# Tuning a helical minibinder against a bacterial HEPN domain protein

One arginine stood out on the target, a bacterial HEPN domain-containing protein: it sat on a helix, among other arginines, facing a pair of the binder's aspartates. Every structure and binding outcome here was computed, not measured.

Target sequence: MALTPLTRVQQATVVALVEAGRLDVVPADLARATSFLRQADERLNQLPLLTSVVVRYGIAYDACQEVGEALLAAYGFRTANGPGQHEALGRYLRAILDKPPAERAAREFDRRRRARNQDRYEAKPVGAAATEKAEQVARTLYEAAVARIAP

Starting binder, 81 residues: MTEEEKEKEEKKELKREQLIFLSNLLDDTSDAFDAVEEILEKKKEDGDDDDEEVKVLEEDKKAFKKQMKIIKKMLEALLKL

This is the structural model for those sequences.
């Protein structure tokens, strides 16, 4: 009784990603999904123990990615190999987490994924405000994923 | 292949092409929405609150959000067929 079914709109948006070659269909795997959620939870629990802004940002971002992997596994998908693999996770999250407050968190994750890659190439420092936001996004996505996959 | 089978296959291919087009359009529209929102956030952060420019950008953001809803409904309708 745990997994919340995708709505018709959510399903249509995900199917469009599959047809566009962004996602592959695989067998659903709730055990793998639960494992990813446990890993994300462990990352979030580390944040209060750390003082480095850069380290905290990276951990929060990795937690978001693990939440995305959990939701992919739960519903029977994976990112397709090839160009755009990094973008597919963000688009997937925006497709299935399409109601507040998770909708904004998914959009923020996708935006910060692109910005983070650019900042690392340009060696730009990550600020405390950006890190705090990333942590908030990670917690919101985690809670939304738990609510869909529960218990 | 019969004429019926040929028509059915052609409809499936057209549907697939439409799904791909709408998926890409949704991505592009989402990117446009994000770009406008980023500009608005920077203006607010910088204290540059020119009412007219902000008003135009808010209308653009609203239009893109509406467009995304329409594209999602078109995807839903297409999948039902």
């Amino acid at each position: 009784m745990a997994l919340t079914p995708l709505t018709r709109v959510q399903q249509a948006t995900v199917v469009a990603l599959v047809e566009a070659g962004r996602l592959d269909v695989v067998p659903a795997d709730l055990a793998r999904a639960t494992s990813f959620l446990r890993q994300a939870d462990e990352r979030l629990n580390q944040l209060p123990l750390l003082t480095s802004v850069v380290v905290r940002y990276g951990i929060a971002y990795d937690a978001c990615q693990e939440v995305g992997e959990a939701l992919l596994a739960a519903y029977g998908f994976r990112t397709a190999n090839g160009p755009g693999q990094h973008e597919a996770l963000g688009r997937y999250l925006r497709a299935i987490l399409d109601k507040p407050p998770a909708e904004r968190a998914a959009r923020e994750f996708d935006r910060r994924r692109r910005a983070r890659n650019q900042d690392r190439y340009e060696a730009k420092p990550v600020g405390a405000a950006a890190t705090e936001k990333a942590e908030q996004v990670a917690r919101t996505l985690y809670e939304a994923a738990v609510a869909r996959i529960a218990p | 292949m019969t004429e019926e089978e040929k028509e059915k296959e052609e409809k499936k291919e057209l549907k697939r092409e439409q799904l791909i087009f709408l998926s890409n359009l949704l991505d592009d529209t989402s990117d446009a929405f994000d770009a406008v929102e980023e500009i608005l956030e920077k203006k607010k952060e910088d204290g540059d609150d020119d009412d007219e420019e902000v008003k135009v950008l808010e209308e653009d953001k609203k239009a893109f959000k509406k467009q995304m809803k329409i594209i999602k409904k078109m995807l839903e309708a297409l999948l039902k067929l």

That arginine was the target's R91. The binder's first helix ran past it, while the second lay against a less polar patch around target V9, A12 and A16. At each step, a script made substitutions in the incumbent, the best binder so far.

## Step 1: E to D at position 37, E to V at 76, L to F at 79

Binder E37 formed salt bridges with target R104, R107 and R111, while E76 and L79 covered target R8, V9, A12 and V15. The variant underperformed badly in silico. No reliable pose emerged to explain why.

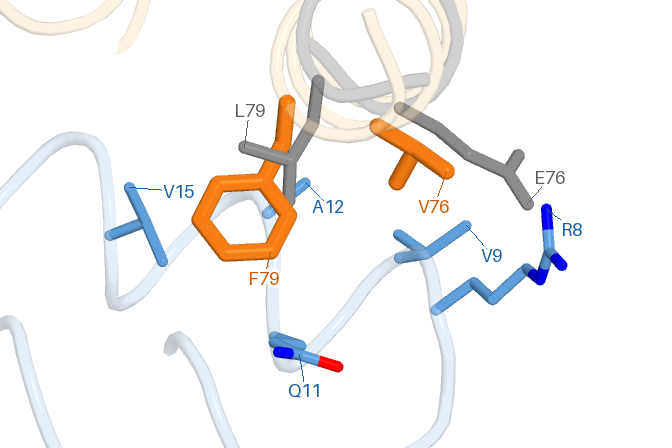
L79F and E76V near target R8, V9, A12 and V15, with old side chains gray, new ones orange and target residues blue. Throughout, dashed lines are the polar contacts of just the one model drawn; the text goes by what most predictions agree on, which may be fewer bonds.

## Step 2: D to E at position 27, D to G at 31, L to Y at 79

Both aspartates paired with target R91, and L79 touched target A12 and V15. Binding was predicted to be far weaker. The pose was uncertain, but glycine removes a charge and may have loosened the helix.

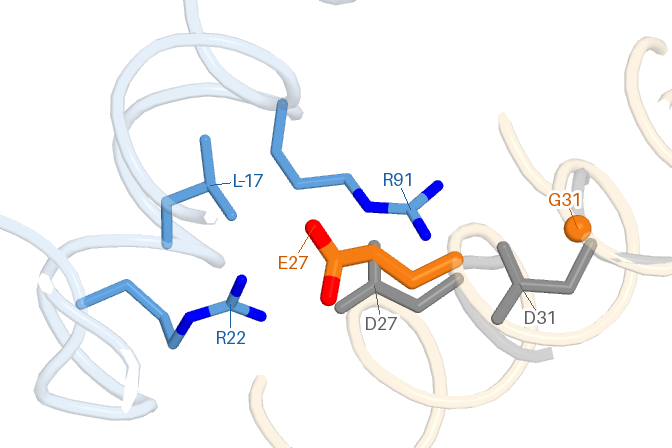
D27E and D31G near target R22 and R91.

## Step 3: D to E at positions 27 and 28, E to A at 59

Only D27 had steady partners, target R22 and R91. The set was predicted to be strongly deleterious. With no dependable pose, the cause remained obscure.

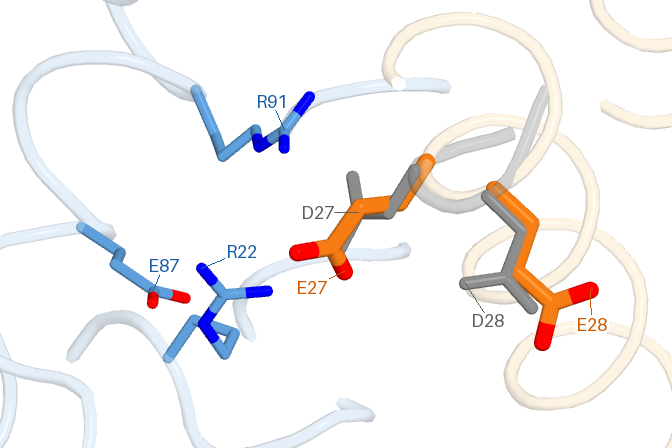
D27E and D28E near target R22, E87 and R91.

## Step 4: D to E at position 31, E to Y at 37, E to Q at 76

Binder D31 and E37 engaged target arginines, and E76 rested on target R8 and V9. The modelled interaction got much weaker. Its geometry was unresolved, though tyrosine could not have replaced the salt bridges at 37.

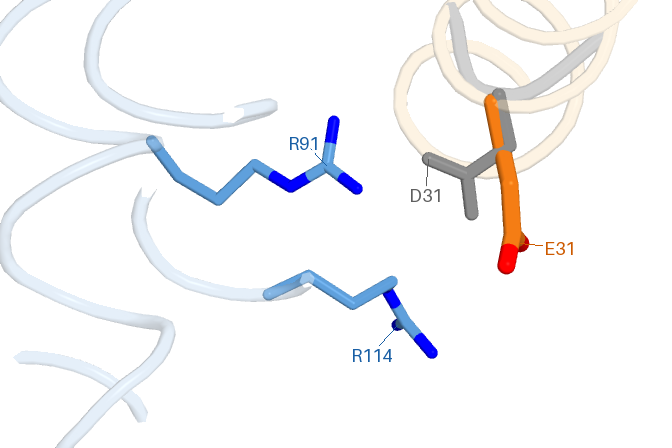
D31E near target R91 and R114.

## Step 5: D to L at position 27, S to L at 30, L to M at 79

Binder D27 bridged target R22 and R91, S30 grazed target R91 and R94, and L79 met target A12 and V15. The substitutions were predicted to impair binding severely. No pose was trustworthy, but leucines plausibly suited this charged surface poorly.

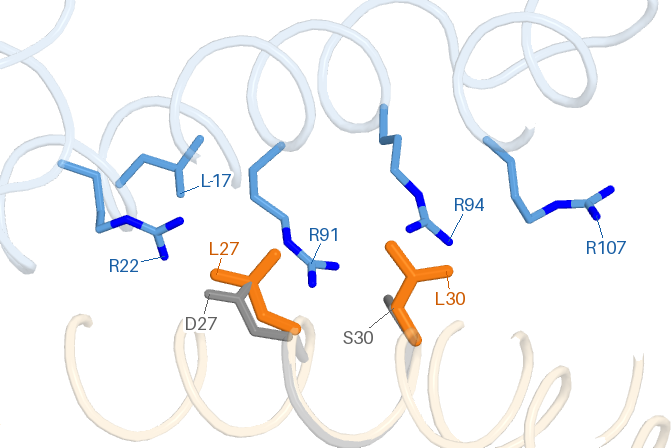
D27L and S30L near target R22, R91 and R94.

## Step 6: F to Y at position 33, K to R at 72, E to L at 76

Binder F33 leaned on target R107, while K72 and E76 shared target V9. This variant fell far behind in silico, without a settled pose to suggest a reason.

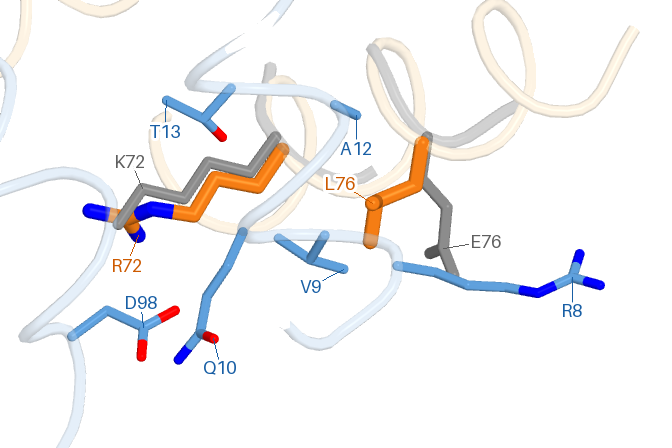
E76L and K72R near target R8, V9 and A12.

## Step 7: S to A at position 23, D to N at 27, E to T at 76

Binder S23 touched target A16, D27 paired with target R22 and R91, and E76 met target R8 and V9. Predicted binding dropped sharply. The placement was unreliable, though losing the charge at 27 may have contributed.

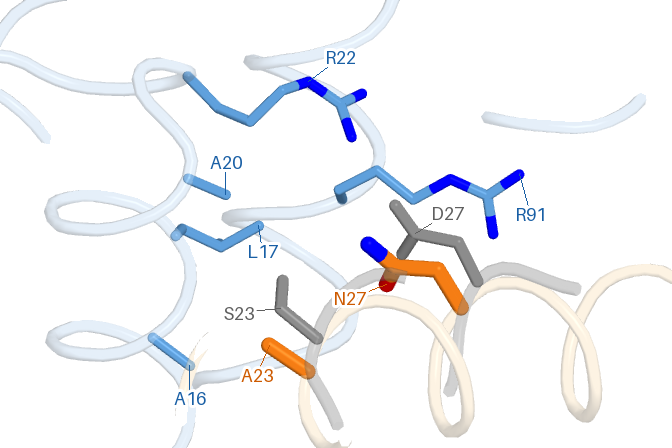
D27N and S23A near target A16, R22 and R91.

## Step 8: D to G at position 31, E to V at 76, L to F at 79

Binder D31 paired with target R91, while E76 and L79 lay on the less polar patch. The variant was predicted to bind much more weakly. It had no credible pose; as in step 2, glycine was one suspect.

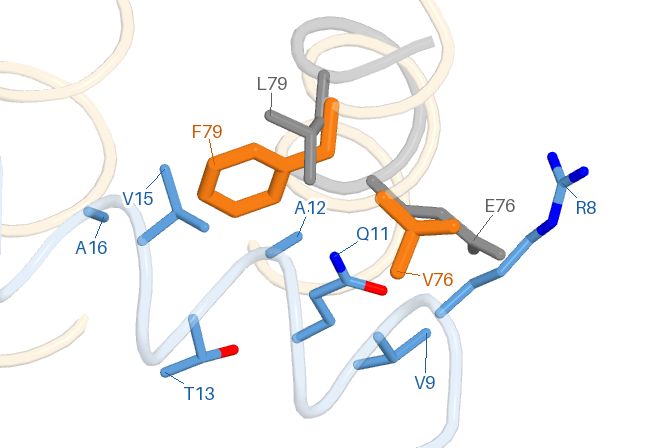
L79F and E76V near target R8, V9, A12 and V15.

## Step 9: R to H at position 16, S to L at 30, D to H at 34

Binder R16 and D34 bridged to target E19 and R94 respectively, while S30 made only glancing contact. The combination was predicted to be highly deleterious. The pose was doubtful, but mostly neutral histidines would be poor substitutes in those charge pairs.

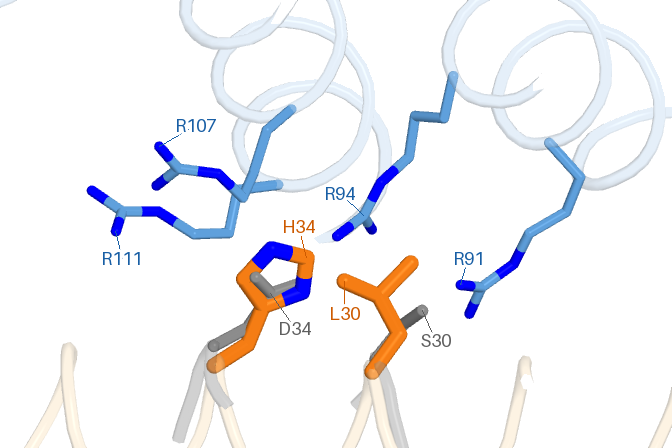
D34H and S30L near target R91, R94 and R111.

## Step 10: E to D at position 37, L to M at 75, K to D at 80

Binder E37 reached target R104, R107 and R111, L75 touched target A16, and K80, in the terminal loop, sat near the like-charged target R8. The variant outperformed the incumbent in silico and replaced it.

D80 now formed a salt bridge with target R8, and M75 spread across target T13 and A16. D37 retained only its bridge to target R111, and binder L19 lost its packing on target E19. Turning repulsion into attraction at 80 probably helped, as may methionine's longer reach, but neither was tested alone.

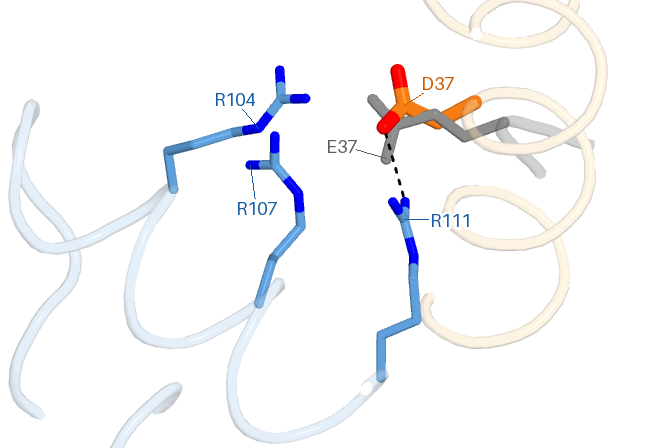
E37D near target R104, R107 and R111.

## Step 11: L to A at position 19, K to E at 72, E to A at 76

Binder L19 brushed target V15, A16 and E19; K72 and E76 touched target V9, with E76 also on R8. The modelled interaction got weaker.

E72 still met target V9, but A76 did not, and binder D80 lost its bridge to target R8. New contacts from binder L81 to target R8 and Q11, and from D34 to target R107, apparently did not compensate.

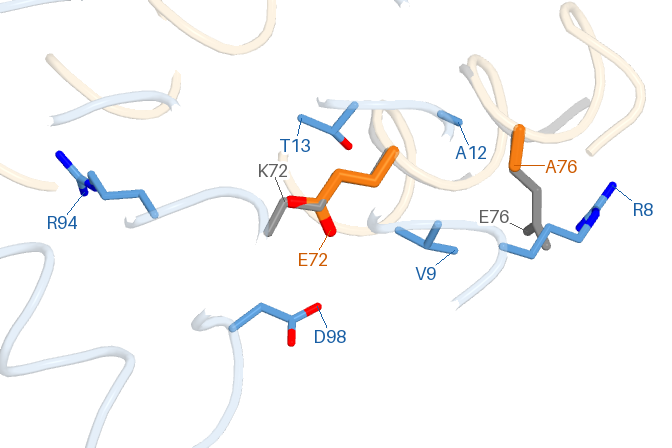
E76A and K72E near target R8 and V9.

## Step 12: D to E at position 37, E to S at 59, D to E at 80

Binder D37 and D80 paired with target R111 and R8 respectively, and E59 had no steady partner. The variant underperformed in silico. Both bridges survived and E37 also reached target R107, so the contacts did not explain the decline.

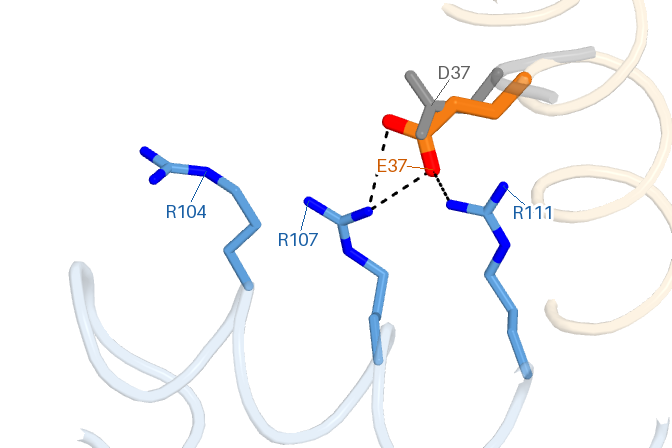
D37E near target R104, R107 and R111.

## Step 13: L to S at position 19, S to V at 23, L to F at 79

Binder L19 only skimmed the target, S23 touched target A16, and L79 met target A12 and V15. The substitutions were predicted to improve binding, and all were carried forward.

V23 nestled against target A16, L17 and A20, F79 lay across target V15, A16 and E19, and S19 touched target E19. Broader nonpolar packing probably outweighed the loss of binder R16's salt bridge to that glutamate. F79 had also appeared in steps 1 and 8, so its value likely depended on the accompanying residues.

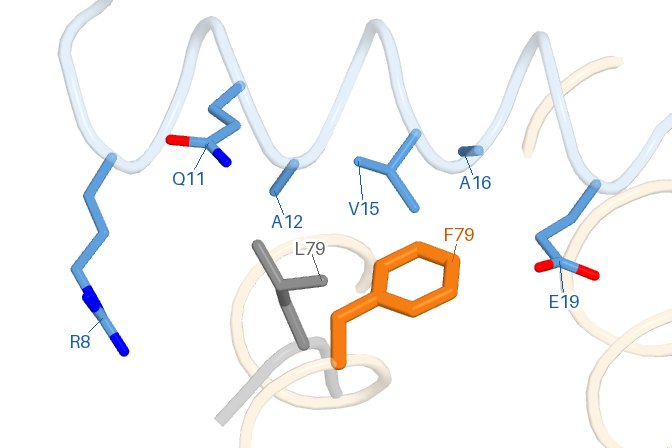
L79F near target A12, V15, A16 and E19.

## Step 14: D to E at position 31, M to R at 75, E to I at 76

Binder D31 paired with target R91, M75 covered target A12, T13 and A16, and E76 touched target V9 and A12. The modelled interaction weakened drastically. No convincing pose remained, but arginine at 75 would have pushed a charge onto a largely nonpolar surface.

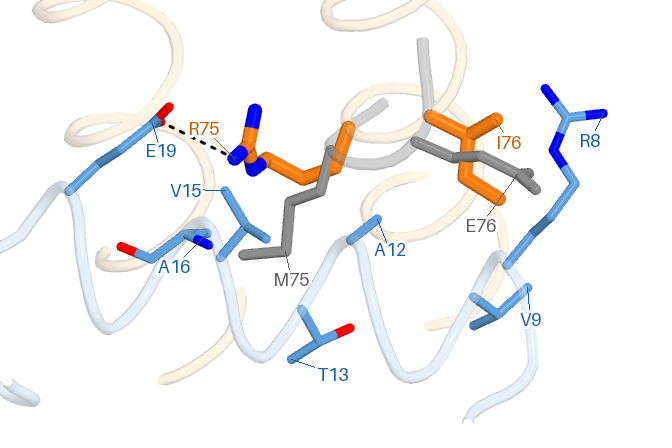
M75R and E76I near target V9, A12, T13 and A16.

## Step 15: D to R at position 37, E to T at 38, E to Q at 41

Together these binder acids engaged target R104, R107, R111 and K133. The set was predicted to impair binding greatly. Although the pose was undetermined, stripping the acids and adding an arginine probably turned attraction into repulsion.

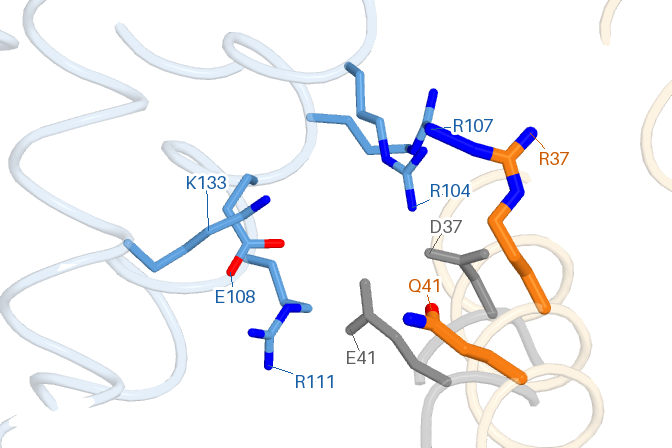
D37R and E41Q near target R104, R107, R111 and K133.

## Step 16: D to E at position 31, E to Y at 41, M to I at 75

Binder D31 paired with target R91, E41 with target R104, R111 and K133, and M75 spanned target A12, T13 and A16. The variant was predicted to bind far more weakly.

E31 merely grazed target R91 and R114, Y41 found no steady partner, and I75 kept only target A12. Lost salt bridges and reduced packing could each have contributed.

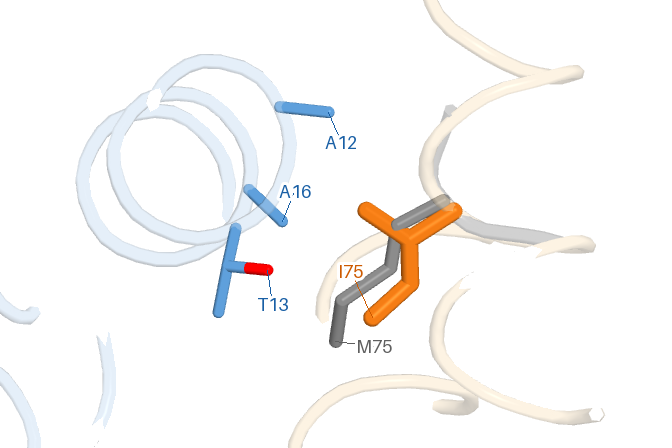
M75I near target A12, T13 and A16.

## Step 17: D to E at position 27, E to M at 41, K to G at 62

Binder D27 bridged target R22 and R91, E41 held its basic partners, and K62 had no steady contact. The changes were predicted to be deleterious.

E27 kept the bridge to target R22 but only packed against R91, while M41 scarcely reached target R104. The lost charge at 41 was a likely cause, though glycine may also have destabilized the second helix.

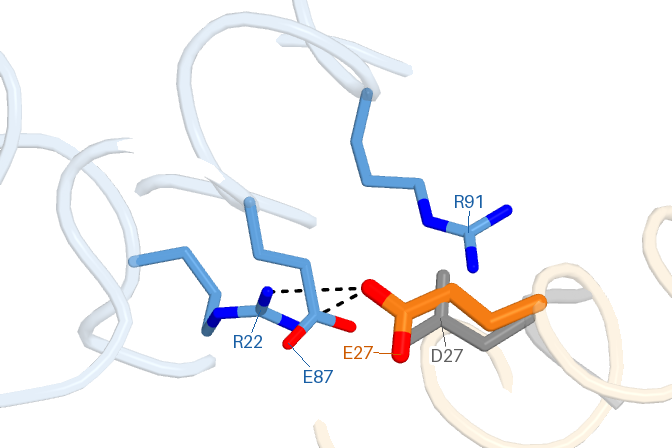
D27E near target R22, E87 and R91.

## Step 18: D to E at position 27, K to Q at 73, E to V at 76

Binder D27 still bridged target R22 and R91, K73 had no steady partner, and E76 touched target V9 and A12. The variant was predicted to bind more tightly and became the incumbent.

V76 packed against target R8, V9 and A12, and Q73 brushed target V9. E27 behaved as in step 17, which suggested that the gain came from the second helix, perhaps through valine's nonpolar fit.

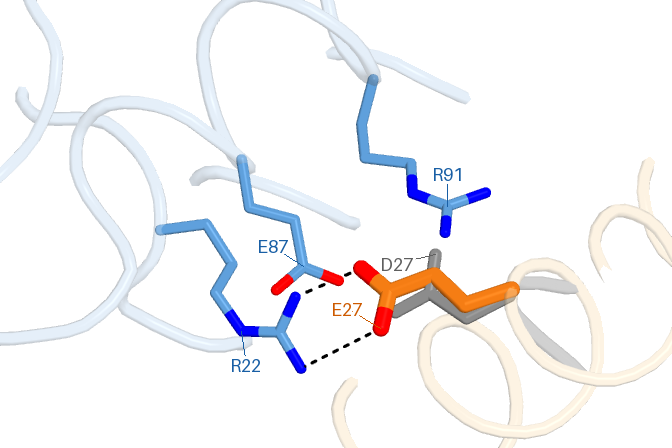
D27E near target R22, E87 and R91.

## The resulting binder

The step 18 design was the best overall, far outperforming the start in silico with a confidently modelled interface. It combined the substitutions from steps 10, 13 and 18. These included everything tried in step 1, so a poor prediction for a group did not condemn its members.

Final sequence: MTEEEKEKEEKKELKREQSIFLVNLLEDTSDAFDAVDEILEKKKEDGDDDDEEVKVLEEDKKAFKKQMKIIKQMMVALFDL

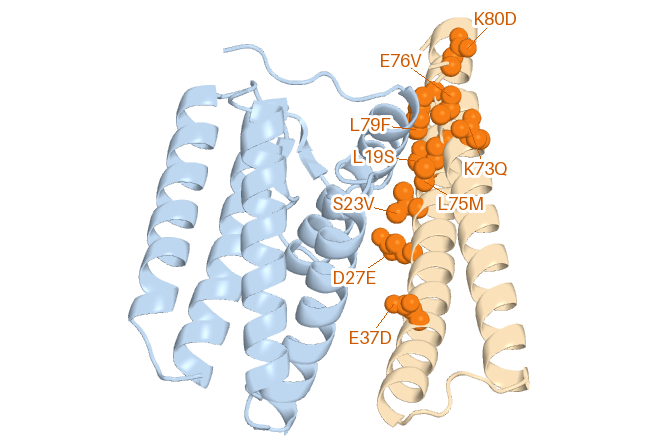
The whole final complex, with the target pale blue, the binder pale orange and side chains that differ from the start as orange spheres.

## What this target wants from a binder

The predictions favored acids along the first helix: E27 facing target R22, D31 facing target R91 and R114, D34 facing target R94, and D37 and E41 facing the cluster of target R104, R107 and R111. Aspartate at 80 was also carried forward, although its bridge to target R8 was absent from the final model.

They also favored nonpolar side chains over the target helix running from V9 to A20: valine at binder positions 23 and 76, methionine at 75 and phenylalanine at 79.

The predictions argued against neutralizing or reversing the first helix's interface acids, placing arginine or isoleucine at 75, and putting glycine in a helix. Every variant that replaced D31, even with glutamate, fared far worse in silico. Because substitutions always came in groups, these preferences remained inferences.